Scientist: The target is the bacterial transcriptional regulator MntR: MNEAGNTPSNRKPTTRRRTKDARRSAAVEQQARRHGRIREDHSAETAEDYVELIAQLIAEHGEARTVDLAARLGVSHVTVTRTIARLQRDGFVNSEPYRSIFLTDRGRELAERAKERHRLVVAFLRRLGVSQAAAETDAEGIEHHISEETIAAFRRFVERGA

The starting design is a 77-residue minibinder: SVDELIERILDVGEKLYEKKKKNKDDPNIKEMEKLYMKMQPLILAYIDAEESGDKEKLKKIKKAMKKYYKEFKKLMQ

Computed backbone of the complex, before any changes:
């Protein structure tokens, strides 16, 4: 019995099959791009959290040290050291042996943007009737995932008043 | 593990910082500080080599960190 002669191969144009394969490739590539953006957003979220906390520690104590960051973030000193090394390479901070971590102009700008973004999300949630404690927690969970368009809308809403 | 070694070196830095605040002219503290100043750049170099995936560089830096940490421990005795 010869099986080779009747495998149902669609005699439809090869163009349709190529178009379908191209759509699958594009969909896979689009999915890969979305996952890449999520990873980059997480890295940016970490940088924003660190520079904001560094600014806060400087304001509260006059200095920010890696051991203090580790305590506040609930992570190991090695983890903080790796993150600070990346932030220094990226131009957001400077750090010396023993010495406090300093924000660069770029680091201060990032910290101010992160702080203002947090303030606006909290204020918006408060205007919706969310308690202060819940608004602070929920802001931390969503603030890094909100587009600039949405933040601008939040700002206009908050600034209109009651 | 290398993370444990790095953590011990960072702990040394914290202890030296506290001791230096109390007695910054102590010659033992100055000698320990010289060793720490050799180890800290190695930590940063190790982190950079991790990102590049340079296994030979990782081996060399880890060995150097271990060497200086042993010398530091002898000074603490």
């Amino acid at each position: 019995m010869n099986e080779a002669g009747n495998t149902p191969s669609n005699r439809k144009p090869t163009t349709r099959r190529r178009t379908k394969d191209a759509r699958r490739s594009a969909a896979v590539e689009q999915q890969a791009r979305r996952h890449g953006r999520i990873r980059e957003d997480h890295s940016a979220e970490t940088a924003e959290d660190y520079v904001e906390l560094i600014a806060q520690l400087i304001a509260e104590h006059g200095e920010a040290r890696t051991v203090d960051l580790a305590a506040r973030l609930g992570v190991s000193h090695v983890t903080v050291t790796r993150t600070i090394a990346r932030l220094q390479r990226d131009g957001f901070v400077n750090s010396e042996p023993y010495r406090s971590i300093f924000l660069t102009d770029r680091g201060r700008e990032l910290a101010e943007r992160a702080k203002e973004r947090h303030r606006l999300v909290v204020a918006f949630l408060r205007r919706l009737g969310v308690s202060q404690a819940a608004a602070e927690t929920d802001a931390e969970g969503i603030e890094h995932h909100i587009s600039e368009e949405t933040i601008a809308a939040f700002r206009r809403f908050v600034e209109r008043g009651a | 593990s290398v993370d444990e070694l790095i953590e011990r070196i960072l702990d040394v830095g914290e202890k030296l910082y506290e001791k230096k605040k109390k007695n910054k002219d102590d010659p033992n503290i100055k000698e320990m500080e010289k060793l720490y100043m050799k180890m800290q750049p190695l930590i940063l170099a190790y982190i950079d080599a991790e990102e590049s995936g340079d296994k030979e560089k990782l081996k060399k830096i880890k060995k150097a960190m271990k060497k200086y940490y042993k010398e530091f421990k002898k000074l603490m005795q």

Where do they meet?

Colleague: The binder's first two helices lie across the target's Arg65, Val67, His77, Val78, Thr81, Arg82, Ala85, Arg89, Pro97 and Tyr98. Substitutions are always in the binder, and residues numbered above 60 are the target's unless I say otherwise. Both the structures and the binding changes are computed, not measured. Each mutant is compared with the parent, the best design so far.

Scientist: Does E14D/E33H weaken binding?

Colleague: No, predicted binding looks unaffected, so the parent stays. In helix 1, the shorter Asp14 keeps the salt bridge to Arg65 but loses contact with Val67 and His77. In helix 2, His33 still lies against Tyr98 and adds a hydrogen bond to it. The gain and loss may cancel.

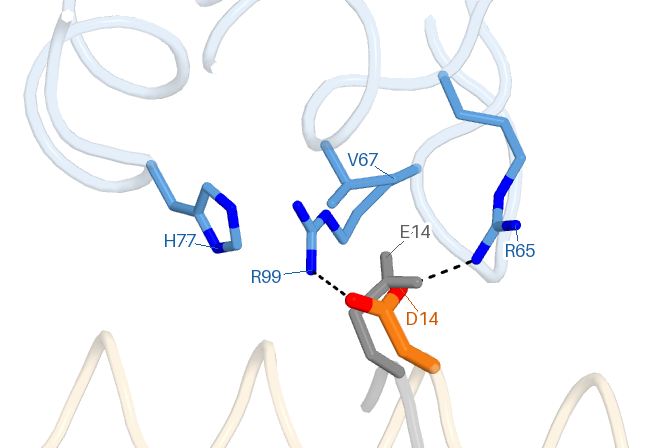
E14D near target Arg65, Val67 and His77, with the old side chain gray, the new one orange and target residues blue. The close-ups each come from a single predicted structure, whose polar contacts are dashed; some don't hold up in repeat predictions, and the text doesn't count them.

Scientist: Does binding survive E7D/E14I intact?

Colleague: No, it is predicted to weaken greatly. Glu7 hydrogen-bonds to the Val78 backbone in the parent, and Glu14 pairs with Arg65. Aspartate has less reach and isoleucine has no charge, but the mutant cannot be placed reliably, so those explanations are guesses.

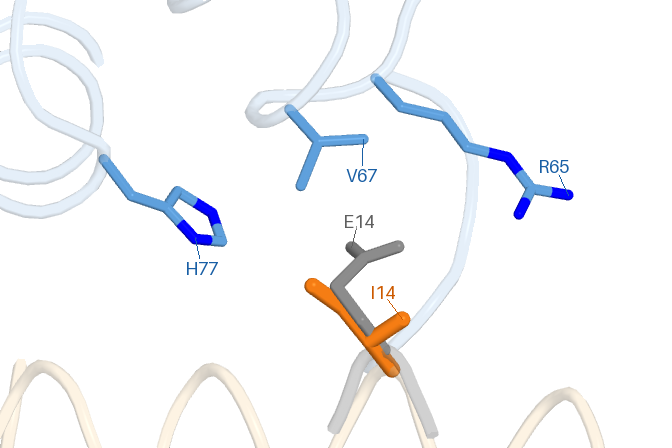
E14I beside target Arg65, Val67 and His77.

Scientist: Does the D11I/Q40Y mutant outperform the parent?

Colleague: Yes, it outperforms in the prediction and becomes the new parent. Asp11 has no lasting contact, whereas Ile11 rests against His77. Tyr40 takes over Gln40's contact with Pro97, and aromatic rings generally suit proline. Glu7 also gains hydrogen bonds to His77. Either substitution could be responsible.

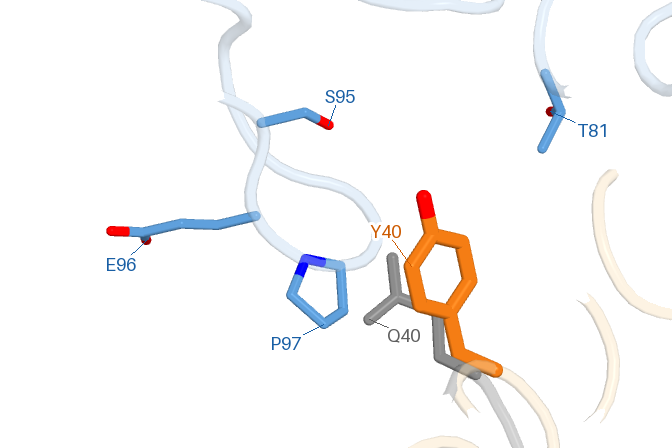
Q40Y with target Thr81 and Pro97.

Scientist: Does E33P/I43L/E51D weaken binding?

Colleague: Yes, the model says it does. Leu43 meets Thr81 more fully than isoleucine, and Asp51 adds Arg86 to the existing Arg89 salt bridge. Pro33 still touches Tyr98, but proline tends to distort helices, and Glu7 loses its bonds to His77. Those costs may outweigh the gains.

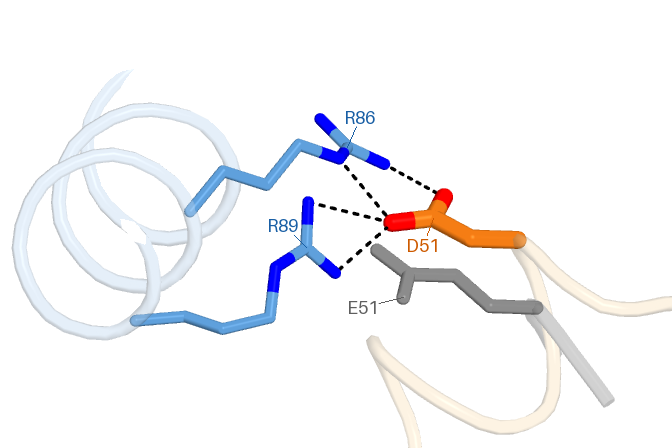
E51D with target Arg86 and Arg89.

Scientist: Does binding survive E7K/E14Q/E51M intact?

Colleague: No, computed binding falls sharply, and the binder shifts. Lys7 touches His77 without Glu7's hydrogen bonds, Gln14 meets Arg65 without a salt bridge, and Met51 gives up Arg89. Removing three acids probably suits this arginine-rich surface poorly.

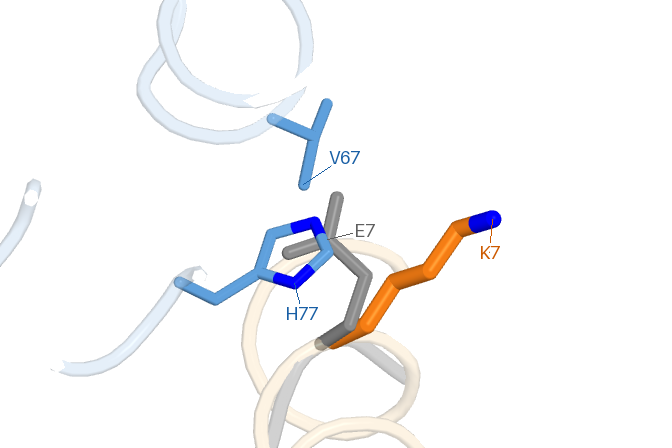
E7K near target Val67 and His77, with the old binder laid onto the new pose.

Scientist: Does D3E/E50K outperform the parent?

Colleague: No, it is expected to underperform. The parent's Asp3 and Glu50 both pair with Arg82. Glu3 only grazes Val78, and Lys50, now the same charge as arginine, finds no steady partner. Losing both salt bridges is the likely cost.

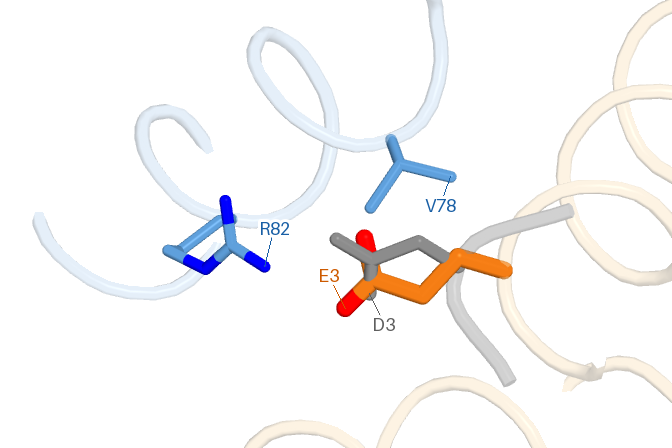
D3E with target Val78 and Arg82.

Scientist: Does G13T/E33D weaken binding?

Colleague: Yes, in the prediction it does. Thr13, like glycine, only brushes Tyr98. Asp33 trades side-chain packing with that ring for a hydrogen bond, and Ile11 loses His77. Perhaps threonine's branched side chain fits poorly in helix 1.

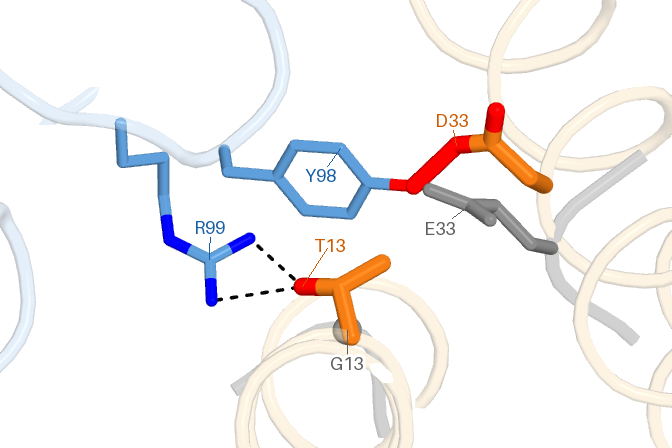
G13T and E33D near target Tyr98 and Arg99.

Scientist: Does binding survive L10V/E14Y intact?

Colleague: No, modelled binding weakens. Leu10 nestles against His77 and Val78, while the shorter valine hardly reaches the target. Tyr14 makes broad contact, including hydrogen bonds to the Thr66 and Arg99 backbones, but cannot form the Arg65 salt bridge. The new contacts apparently fail to compensate.

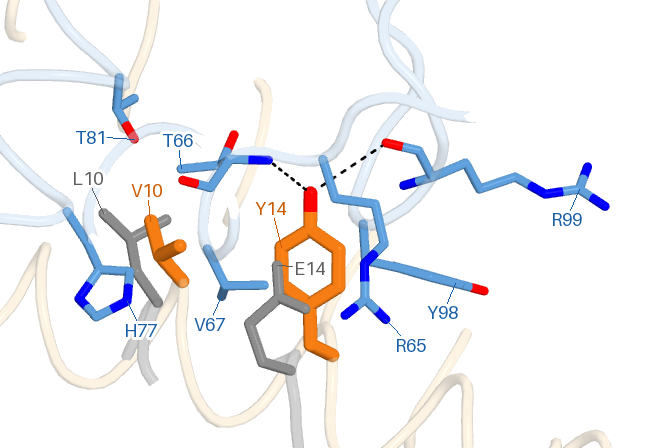
L10V and E14Y with target Arg65, Thr66, His77 and Tyr98.

Scientist: Does G13F/E33Y outperform the parent?

Colleague: No, it underperforms by a wide predicted margin. Phe13 skims Tyr98 as glycine does, and Tyr33 keeps Glu33's contact with it, so the contacts don't explain the drop. Two added rings might crowd the binder's own helices.

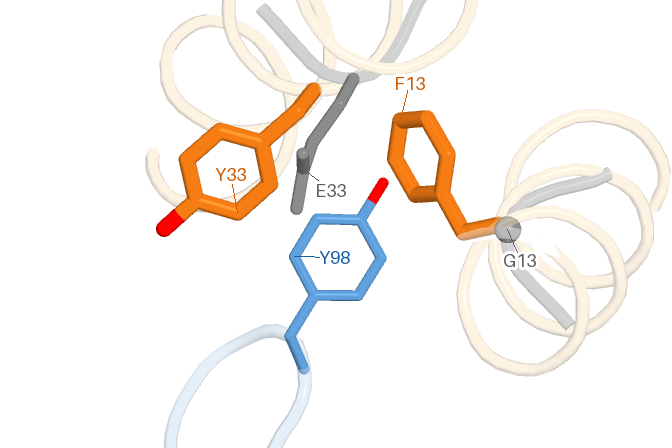
G13F and E33Y around target Tyr98.

Scientist: Does Y17F/E50Y weaken binding?

Colleague: Yes, it is predicted to. Phe17 lacks the hydroxyl but keeps tyrosine's contacts with Arg65 and Tyr98. Tyr50 loses the Arg82 salt bridge and gains nothing, while the bridges from Asp3 and Glu51 also disappear. I suspect those lost charge pairs, though nothing isolates them.

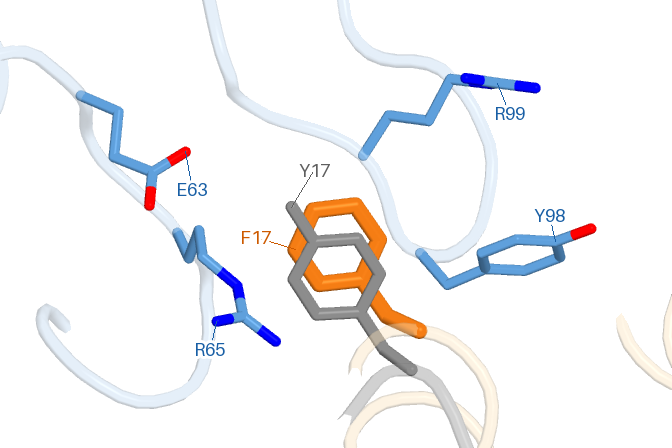
Y17F with target Glu63, Arg65, Tyr98 and Arg99.

Scientist: Does binding survive I6L/L10E intact?

Colleague: No, the model has it weakening severely. Leu6 keeps Ile6's contact with Val78. Glu10 stays against His77 and hydrogen-bonds to Thr81, but loses Val78. Burying a charge where leucine sits is probably expensive, even against a positively charged site.

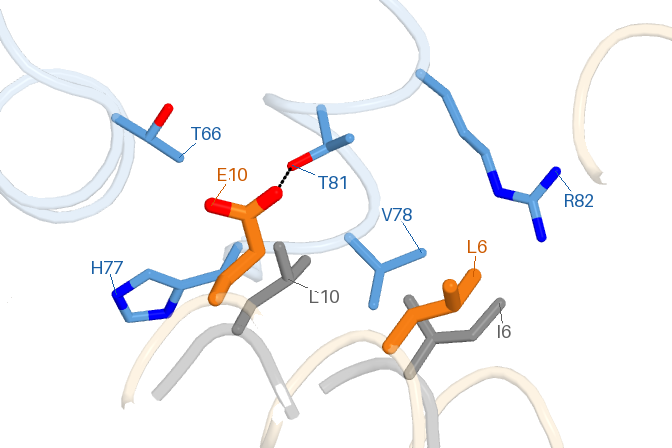
I6L and L10E with target His77, Val78 and Thr81.

Scientist: Does E14L/Y36M outperform the parent?

Colleague: No, its computed binding is far weaker. Leu14 keeps Val67 but loses the Arg65 salt bridge, and Glu7 lets go of its His77 bonds. Met36 touches Tyr98 as Tyr36 does, though without a ring. Every mutant lacking an acid at 14 has lost ground, always alongside other substitutions.

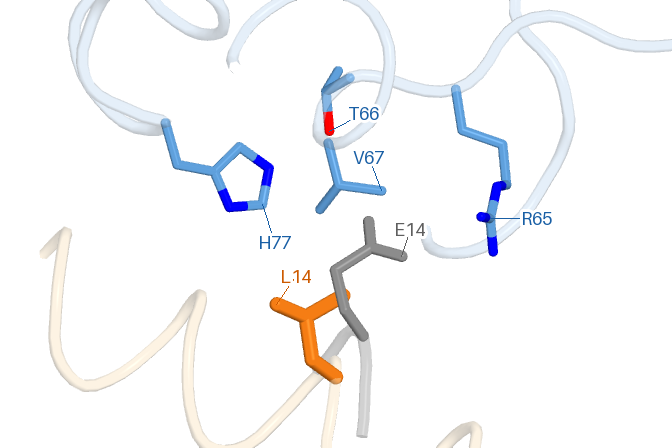
E14L with target Arg65, Val67 and His77.

Scientist: Does M37Q/Y40L weaken binding?

Colleague: Yes, according to the model. Met37 and Tyr40 both lean on Pro97. Leu40 still does, but the polar Gln37 leaves it and only brushes Tyr98. Thinner nonpolar cover over the proline may be the cause.

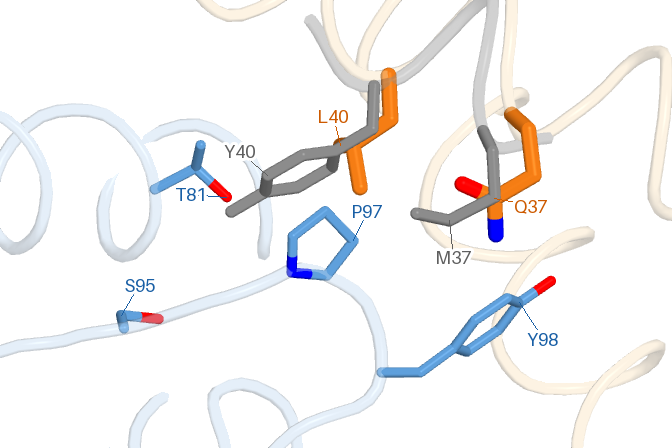
M37Q and Y40L near target Pro97 and Tyr98.

Scientist: Does binding survive I6Y/E33D intact?

Colleague: No, it is expected to weaken. Tyr6 largely loses isoleucine's contact with Val78, perhaps because a rigid ring fits badly there. Asp33 keeps its packing with Tyr98 and adds a hydrogen bond, yet it also appears in an earlier weaker mutant, so it may share the blame.

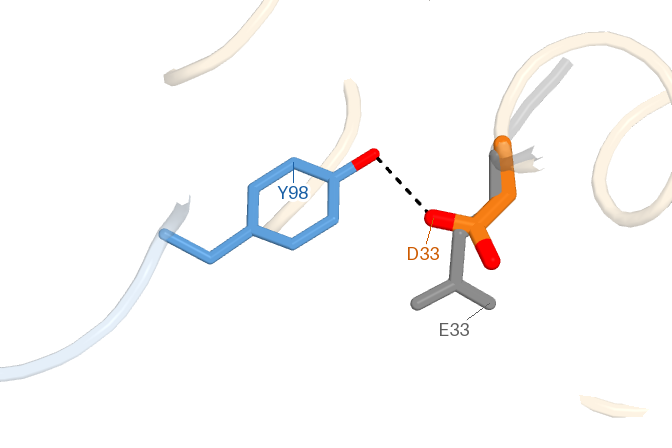
E33D beside target Tyr98.

Scientist: Does L10K/E33D/I47R outperform the parent?

Colleague: No, it falls far short in the prediction, and no dependable binding geometry emerges. In the parent, Leu10 meets His77 and Val78, Glu33 meets Tyr98, and Ile47 meets Thr81 and Arg82. Positive charges at two nonpolar contacts plausibly disrupt packing and repel the target's arginines.

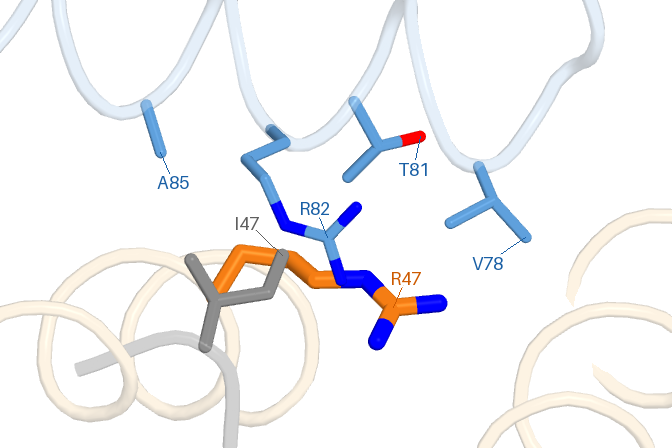
I47R with target Val78, Thr81, Arg82 and Ala85.

Scientist: Does I6M/K20E/K30R weaken binding?

Colleague: No, it strengthens predicted binding, and this mutant becomes the parent. Met6 keeps Val78, and position 30 has no steady contact before or after. Unlike the unengaged Lys20, Glu20 hydrogen-bonds to Tyr98 and pairs with Arg99. Glu33 also reaches Arg99 and Tyr17 bonds to Glu63, although Asp3 and Glu51 lose their salt bridges. The charge reversal is the likeliest contributor, but it is not tested alone.

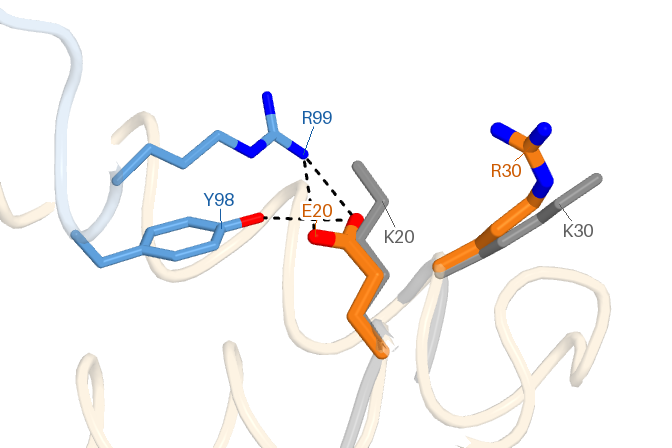
K20E and K30R with target Tyr98 and Arg99, the old binder laid onto the new pose.

Scientist: Does binding survive E14D/E33H intact in this parent?

Colleague: Yes, and the model has it improving, so both are carried forward. Asp14 keeps Arg65 and Val67 and adds a hydrogen bond to His77. His33 keeps the bond to Tyr98 but drops the Arg99 salt bridge, while Tyr17 gains Ser100. This pair looks neutral in the starting design, so context matters. Perhaps Glu20 now makes an acid at 33 dispensable.

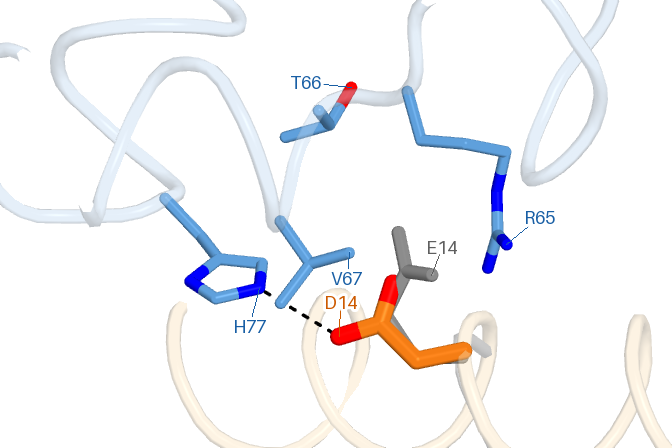
E14D with target Arg65, Val67 and His77.

Scientist: Does E18D/E20A outperform the parent?

Colleague: No, it underperforms in the model. Asp18 preserves Glu18's salt bridge to Arg65, but Ala20 loses both Tyr98 and Arg99, and Tyr17 leaves Glu63. Asp3 and Glu51 regain their bridges, evidently not enough. That supports a role for Glu20.

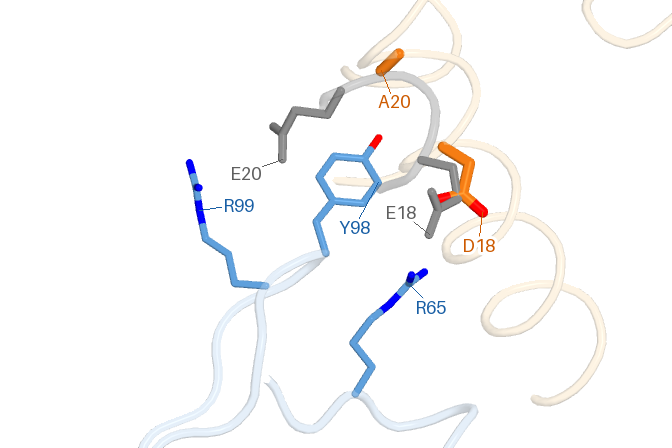
E18D and E20A with target Arg65, Tyr98 and Arg99.

Scientist: Does N23G/Y40D/K74A weaken binding?

Colleague: Yes, predicted binding drops, and the parent stays. The binder's positions 23, in a loop, and 74, in helix 3, make no lasting target contact either way. Asp40 keeps Pro97 and gains a salt bridge to Arg99, but loses tyrosine's contact with Thr81. The ring may be worth more than the charge pair, though the other substitutions could affect folding.

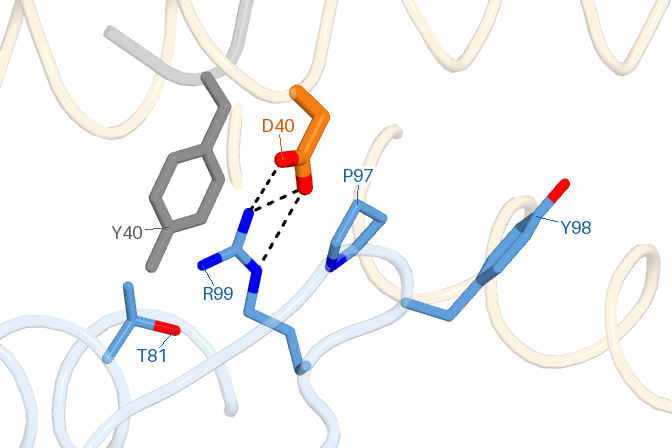
Y40D with target Thr81, Pro97 and Arg99.

Scientist: Which design comes out best overall?

Colleague: The one carrying I6M/D11I/E14D/K20E/K30R/E33H/Q40Y. It is predicted to bind far better than the starting design, with a confidently modelled interface.

Its sequence is: SVDELMERILIVGDKLYEKEKKNKDDPNIREMHKLYMKMYPLILAYIDAEESGDKEKLKKIKKAMKKYYKEFKKLMQ

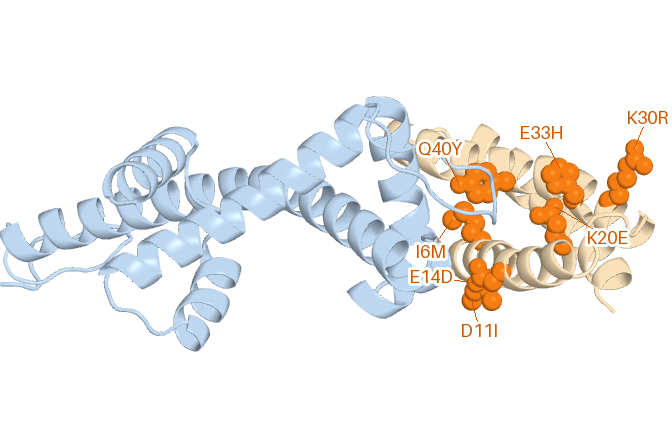
The final complex, with the target pale blue, the binder pale orange and side chains that differ from the start as orange spheres.

Scientist: What does this target want from a binder?

Colleague: The predictions favor nonpolar contacts flanked by acids, though no substitution is tested alone. On helix 1, Met6, Leu10 and Ile11 cover the target's His77 and Val78, with Glu7 supplying hydrogen bonds. Acids at 14 and 18 face Arg65, Glu20 engages Tyr98 and Arg99, and Tyr17 bonds to Glu63 and Ser100. On helix 2, His33 bonds to Tyr98, while Tyr36, Met37 and Tyr40 give aromatic or nonpolar cover around Pro97. Ile47 and Glu50 meet Arg82 with packing and charge respectively.

They disfavor removing the acids at 7, 14, 20 or 50, shortening or charging Leu10, and putting a positive charge at 47. Replacing Gly13, adding a ring at 6 or losing the one at 40, and placing proline or aspartate at 33 also accompany weaker predicted binding.